Interviewer: The target is a PRC-barrel domain-containing protein from Filimonas, with this sequence: MYALSNQHGQVEAFMEKNRIVAADSLQMIGILLGNCVFDCSGKMVGKFLDNVLYHLSGKILSKGALVPVTTEVEALLGQYQEEGAVVLRSITNHTDRWIEITTEWSKVELHNVLQREQELQGA

The starting design is a 69-residue minibinder: RKRKRRRLRMTLKEIYEEAERLKKENGNDFFMTFSIDGLIFKASPKVIKFFIDFLKEMGVKEVEVEIEV

Computed backbone of the complex, before any changes:
Amino acid sequence: MYALSNQHGQVEAFMEKNRIVAADSLQMIGILLGNCVFDCSGKMVGKFLDNVLYHLSGKILSKGALVPVTTEVEALLGQYQEEGAVVLRSITNHTDRWIEITTEWSKVELHNVLQREQELQGA
Amino acid sequence: RKRKRRRLRMTLKEIYEEAERLKKENGNDFFMTFSIDGLIFKASPKVIKFFIDFLKEMGVKEVEVEIEV
């Protein structure tokens, strides 16, 4: 499992297999397909390369550190299996796009990118 | 509003007991921040049990905790 931390070392999310859960709520907030990161609406928001999650601009959103898989995360993965499958099906026509990565941290935080679904859903 | 912060080294049992005490006194209006191996885990009362279990599986017996009320 990866702990996804910001530039200050604060863990914002966990990522296991193809699911990303928020550290503050344990809600599913995203999905990983290959190295492409999607939000729960199926919109690509970044890439996970060499243990770093990049925004589509190529700036760093978070850094991954390997940590043990917990019993709570294993249960959440099972709970989100159906929800994850729905998101994956919505991505069927998406193509992998090349991004030019940088060493600069994004000013937009991971939670702003992955947890903006309330505003998108309000449409 | 300025929050009070205190930092102390606690066992996992002490963390659980303090969280239950704070929940009775402050409801959901407190945080515990755990720092281990360069990672910082800020937990609301809702997720503190998850982080205690996480620390237990990492083999942690005691950890530096910042309590913010």
């Amino acid at each position: 499992m990866y702990a996804l931390s910001n530039q200050h070392g604060q863990v914002e999310a966990f990522m296991e297999k193809n699911r990303i859960v928020a550290a503050d709520s344990l809600q599913m907030i995203g999905i990983l397909l290959g190295n492409c990161v999607f939000d729960c609406s199926g919109k690509m928001v970044g890439k996970f390369l060499d243990n770093v999650l990049y925004h589509l601009s190529g700036k760093i959103l978070s850094k991954g550190a390997l940590v043990p898989v917990t019993t709570e995360v294993e249960a959440l993965l099972g709970q989100y299996q159906e929800e994850g499958a729905v998101v994956l099906r919505s991505i069927t026509n998406h193509t992998d796009r090349w991004i030019e990565i940088t060493t600069e941290w994004s000013k937009v935080e991971l939670h702003n990118v992955l947890q903006r679904e309330q505003e998108l859903q309000g449409a | 509003r300025k929050r009070k912060r205190r930092r102390l080294r606690m066992t996992l049992k002490e963390i659980y007991e303090e969280a239950e005490r704070l929940k009775k006194e402050n409801g959901n209006d407190f945080f515990m921040t755990f720092s281990i191996d360069g990672l910082i885990f800020k937990a609301s009362p809702k997720v503190i049990k998850f982080f205690i279990d996480f620390l237990k599986e990492m083999g942690v017996k005691e950890v530096e905790v910042e309590i913010e009320v």

Where do they meet?

Designer: The structures and outcomes here all come from computation, not experiment. The binder's third strand pairs with the target backbone at G9 and V11. Its second helix lies across a largely hydrophobic surface that includes target F14, L26, V67, P68 and V73, with target S25, T70 and E72 adding polar groups.

Interviewer: What does the binder swap F50W do to binding?

Designer: It weakens predicted binding. Binder F50, in the second helix, rests against target F14, L26, E72 and V73. The tryptophan design has no reliable placement, so I can only infer that the larger ring fits poorly.

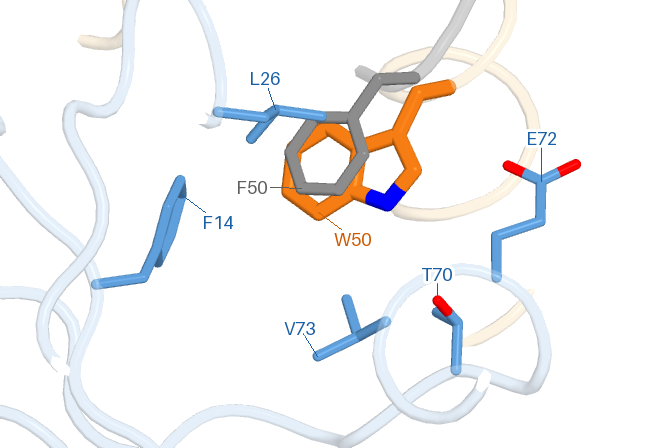
F50W, with the old side chain in gray, the new one in orange, and target F14, L26, T70, E72 and V73 in blue. The close-ups each come from a single predicted structure, whose polar contacts are dashed; the description keeps to bonds found in a majority of the models.

Interviewer: Is F51Y with F54T a favorable change?

Designer: No, it is predicted to be unfavorable. Both helix phenylalanines touch target F14, and binder F54 also reaches target M1, V67 and T70. The new contacts are uncertain. Threonine may cover too little of that surface, but this design cannot separate the swaps.

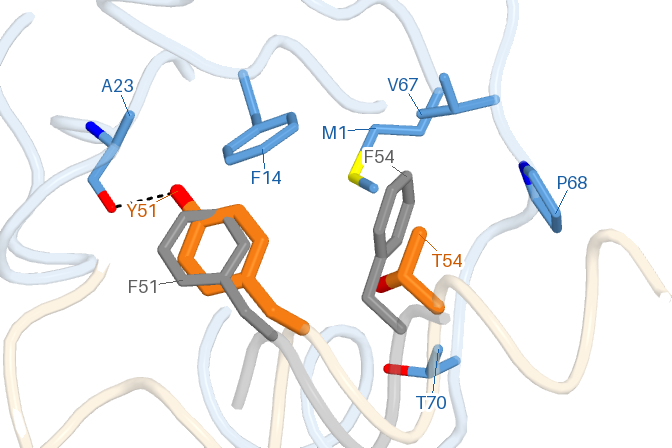
F51Y and F54T beside target M1, F14, A23, V67, P68 and T70.

Interviewer: Rate M58E: helps, hurts, or neutral?

Designer: It hurts badly in the prediction. Binder M58, late in the second helix, leans on target P68. Where glutamate would sit is unresolved, but a charge is probably a poor partner for proline's nonpolar ring.

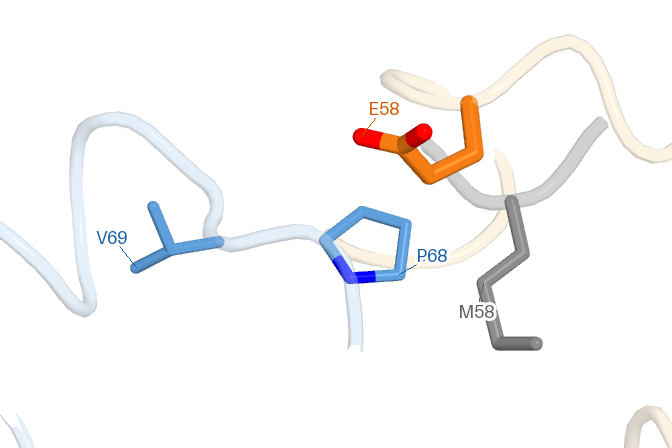
M58E near target P68 and V69.

Interviewer: Would I40L with E57Q help or hurt the interaction?

Designer: Hurt, as modelled. Binder I40 makes the strand's backbone hydrogen bonds to target G9 and V11, while binder E57, in the helix, touches target T70. Both swaps are chemically mild, and without a dependable structure the contacts don't explain the loss.

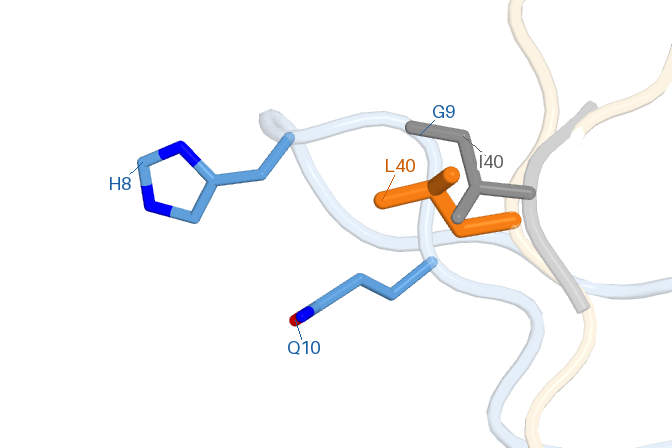
I40L alongside target H8, G9 and Q10.

Interviewer: Label F50T as a gain, a loss, or neutral.

Designer: A large predicted loss. The design cannot be placed with confidence, but a short, polar threonine presumably cannot span the surface from target F14 to V73 as phenylalanine does.

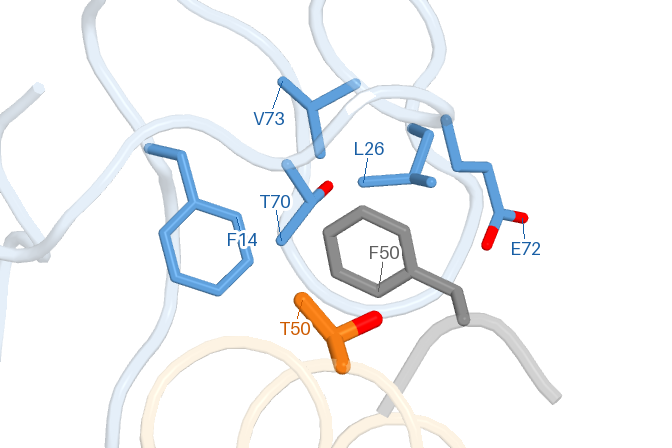
F50T among target F14, L26, T70, E72 and V73.

Interviewer: Does K49Y with F50S make this a weaker binder?

Designer: Yes, it is expected to be weaker. The pair removes both binder K49's salt bridge to target E72 and the ring at binder position 50. Either could matter, and no trustworthy arrangement emerges to show what replaces them.

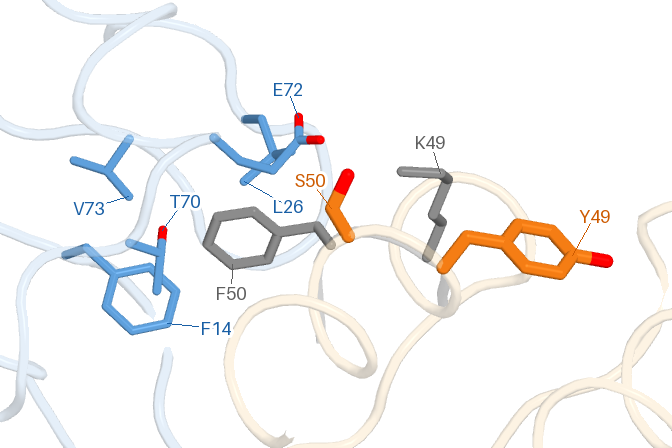
K49Y and F50S laid onto the earlier design's pose, with target F14, L26, T70, E72 and V73.

Interviewer: What does G38S with F50L do?

Designer: It weakens computed binding. Binder G38, in a loop, only grazes target G9. Leucine keeps binder position 50 hydrophobic but gives up the broad aromatic face. That may be the cost, though the geometry is uncertain and serine could also strain the loop.

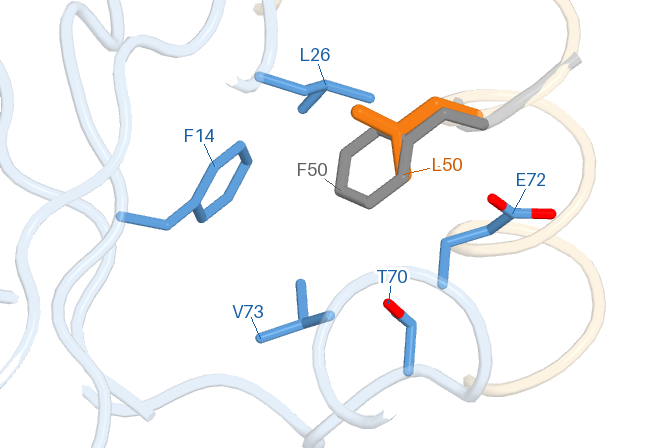
F50L overlaid on the earlier design's pose, with target F14, L26, T70, E72 and V73.

Interviewer: Is F54Y a favorable change?

Designer: No, it is predicted to be strongly unfavorable, so the starting design remains the running best. Binder F54 sits among target M1, F14, V67 and T70. Tyrosine's placement is unclear, but its added hydroxyl may crowd this mostly nonpolar patch or be buried without a partner.

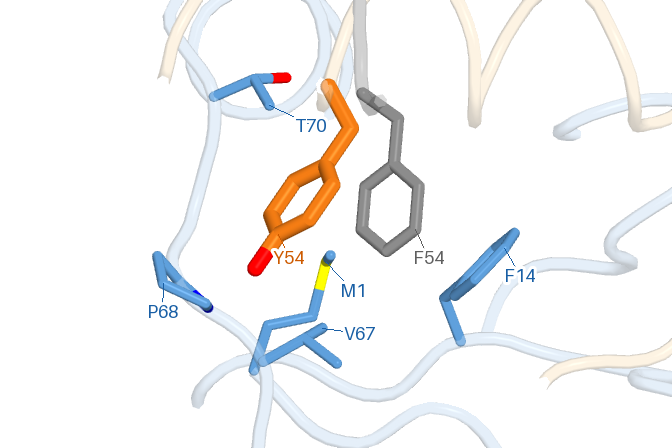
F54Y with target M1, F14, V67, P68 and T70.

Interviewer: Rate V47R with F51Y: helps, hurts, or neutral?

Designer: It helps greatly in the prediction, and this design becomes the running best. Binder V47, in the second helix, lies against target S25 and L26. Arginine keeps those contacts and adds hydrogen bonds to the backbone of target D24 and S25. One helical turn along, binder position 51 trades packing against target F14 for a hydrogen bond to the backbone of target A23.

Loops often leave backbone carbonyls free to accept hydrogen bonds, so these side chains plausibly anchor the helix to this target loop. Neither swap can take the credit alone.

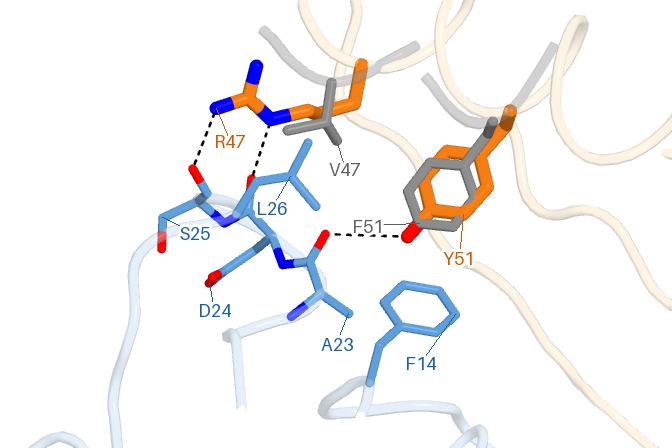
V47R and F51Y beside target F14, A23, D24, S25 and L26.

Interviewer: From there, would R47Q with Y51N help or hurt?

Designer: Hurt, and by a wide margin in the model. The swaps replace the two binder side chains that bond to the backbone of target A23, D24 and S25. Glutamine and asparagine can also donate hydrogen bonds, but each is shorter than the residue it replaces, and arginine's charge is gone. They may fail to reach the loop, although the structure is too uncertain to show that.

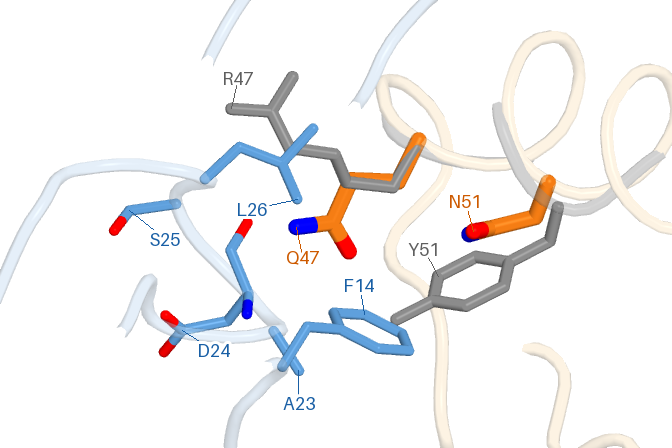
R47Q and Y51N laid onto the earlier design's pose, with target F14, A23, D24, S25 and L26.

Interviewer: Label F41Y as a gain, a loss, or neutral.

Designer: A predicted gain, and it joins R47 and Y51 in the running best. Binder position 41, in the third strand, touches target V11 and F14 with either ring. Elsewhere, binder Y51 now meets target F14 and binder E57 meets target P68, while binder L39 loses touch with target A65. The new hydroxyl shows no hydrogen bond to the target, so the benefit may come from a small shift in how the binder sits.

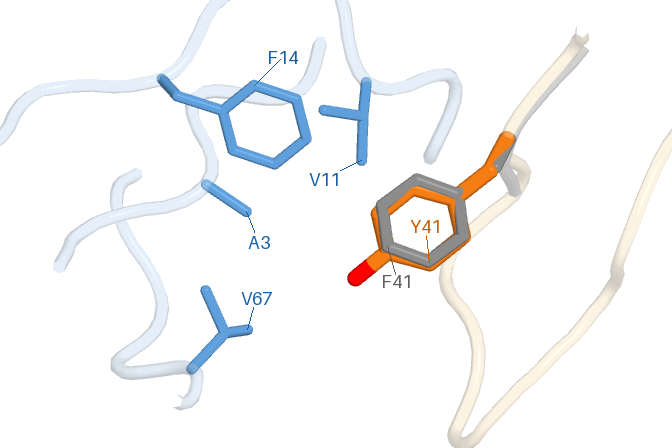
F41Y near target A3, V11, F14 and V67.

Interviewer: Does R47F make this a weaker binder?

Designer: Yes, weaker as computed, so arginine stays. Phenylalanine lies against target D24, S25 and L26, but its ring cannot make arginine's hydrogen bonds to the backbone there. That suggests that covering this loop is worth less than bonding to it.

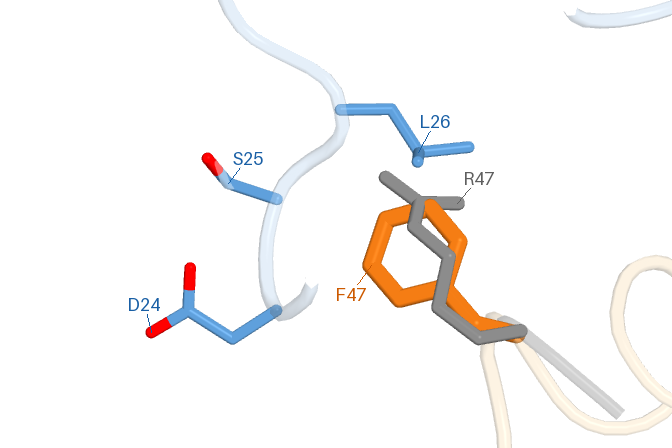
R47F alongside target D24, S25 and L26.

Interviewer: What does F54L do to binding?

Designer: It strengthens predicted binding and is carried into the running best. Leucine keeps the ring's contacts with target F14, V67 and T70 and adds target P68. Binder M58 also gains a contact with target V67. A somewhat smaller nonpolar side chain may let this end of the helix settle closer. That would fit the poor showing of the larger tyrosine and of the design with the short, polar threonine, though both are variants of the starting design.

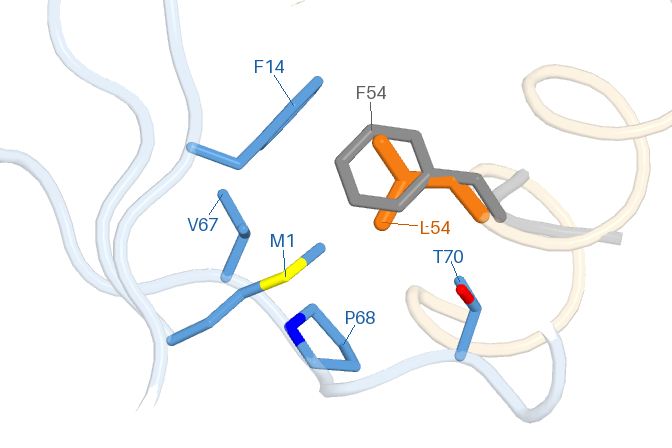
F54L among target M1, F14, V67, P68 and T70.

Interviewer: Could you say whether L39F is favorable?

Designer: It is highly unfavorable in the prediction. Binder L39, in the third strand, touches target V11, and phenylalanine reaches target S5 and A65 as well. Meanwhile, binder M58 loses target V67. The contacts alone don't explain so large a drop. The ring may push the binder out of its best seating even as it touches more of the target.

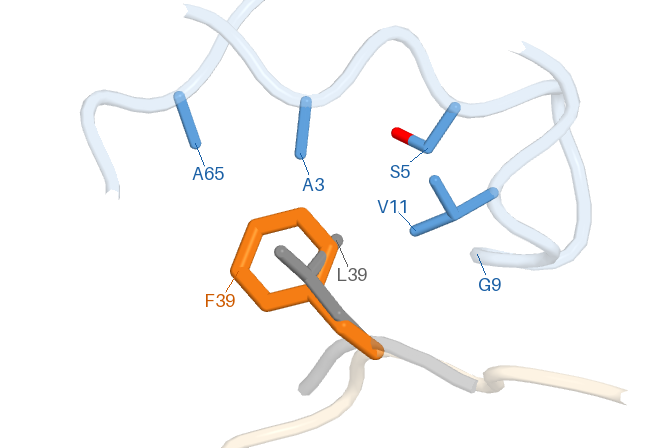
L39F with target A3, S5, G9, V11 and A65.

Interviewer: Rate Y41I: helps, hurts, or neutral?

Designer: It hurts modelled binding. Isoleucine keeps the contact with target V11 but loses target F14, and binder M58 parts from target V67. New polar contacts appear, with binder S44 hydrogen bonding to target D24 and binder R47 forming a salt bridge to target E72, but they apparently do not compensate. Binder position 41 seems to need a ring's reach to touch both target V11 and F14.

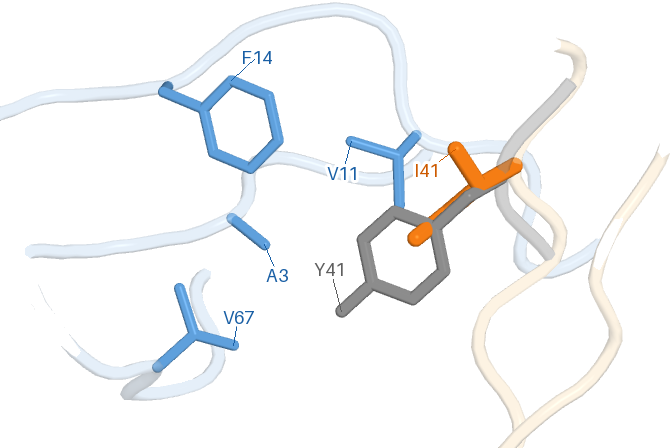
Y41I beside target A3, V11, F14 and V67.

Interviewer: Would F50V help or hurt the interaction?

Designer: It is predicted to hurt severely. In the running best, binder F50 contacts target F14, L26, T70, E72 and V73, and valine retains only E72. The losses spread along the helix: binder Y51 loses its hydrogen bond to target A23, binder L54 leaves target F14, and binder M58 leaves target V67. I infer that this phenylalanine helps seat the whole helix.

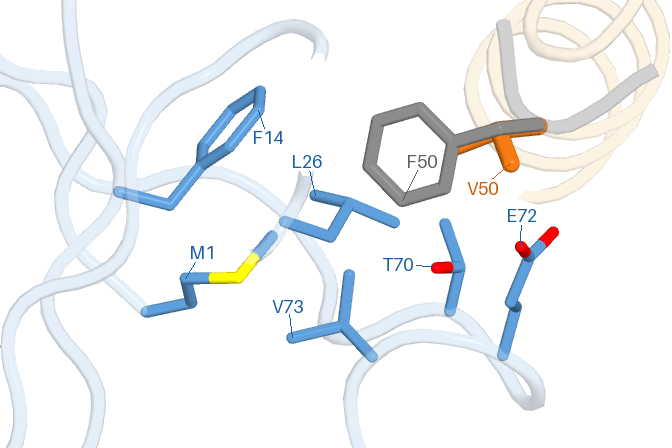
F50V among target M1, F14, L26, T70, E72 and V73.

Interviewer: Label I40V as a gain, a loss, or neutral.

Designer: About neutral in the prediction, so the running best keeps isoleucine. Valine preserves the backbone hydrogen bonds to target G9 and V11 and still touches target Q10. It gives up packing against target G9, and binder R47 loses its hydrogen bond to target S25. Because strands pair through their backbones, a similar side chain can probably serve here. Valine and isoleucine both branch at the beta carbon, which suits strands. Leucine does not, although the I40L design also carries E57Q and cannot settle the point.

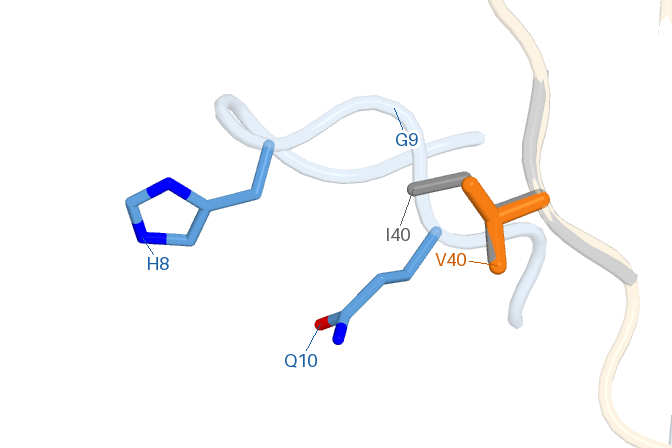
I40V alongside target H8, G9 and Q10.

Interviewer: Which design comes out best overall?

Designer: The one carrying F41Y, V47R, F51Y and F54L. It is predicted to bind far better than the starting design, and its interface is modelled with confidence. Its sequence is: RKRKRRRLRMTLKEIYEEAERLKKENGNDFFMTFSIDGLIYKASPKRIKFYIDLLKEMGVKEVEVEIEV

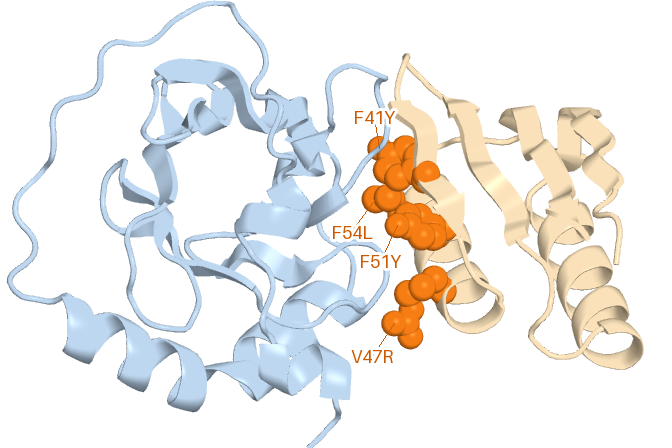
The whole final complex, with the target in pale blue, the binder in pale orange, and the side chains changed by F41Y, V47R, F51Y and F54L as orange spheres.

Interviewer: What does this target want from a binder?

Designer: The predictions favor a hydrophobic cluster around target F14. On the binder's helix, that means phenylalanine at position 50, leucine at 54 and methionine at 58, the last two covering target V67 and P68. Beside them, the predictions favor long hydrogen bond donors, arginine at binder position 47 and tyrosine at 51, which together reach the backbone of the target loop from A23 to S25. On the binder's strand, they favor leucine at 39, isoleucine or valine at 40 for pairing with target G9 and V11, and tyrosine at 41.

They argue against making binder position 50 either larger or smaller, and against phenylalanine at 39 or 47, tyrosine at 54 and glutamate at 58. Removing the ring at 41, or shortening 47 and 51 together, is also expected to weaken binding.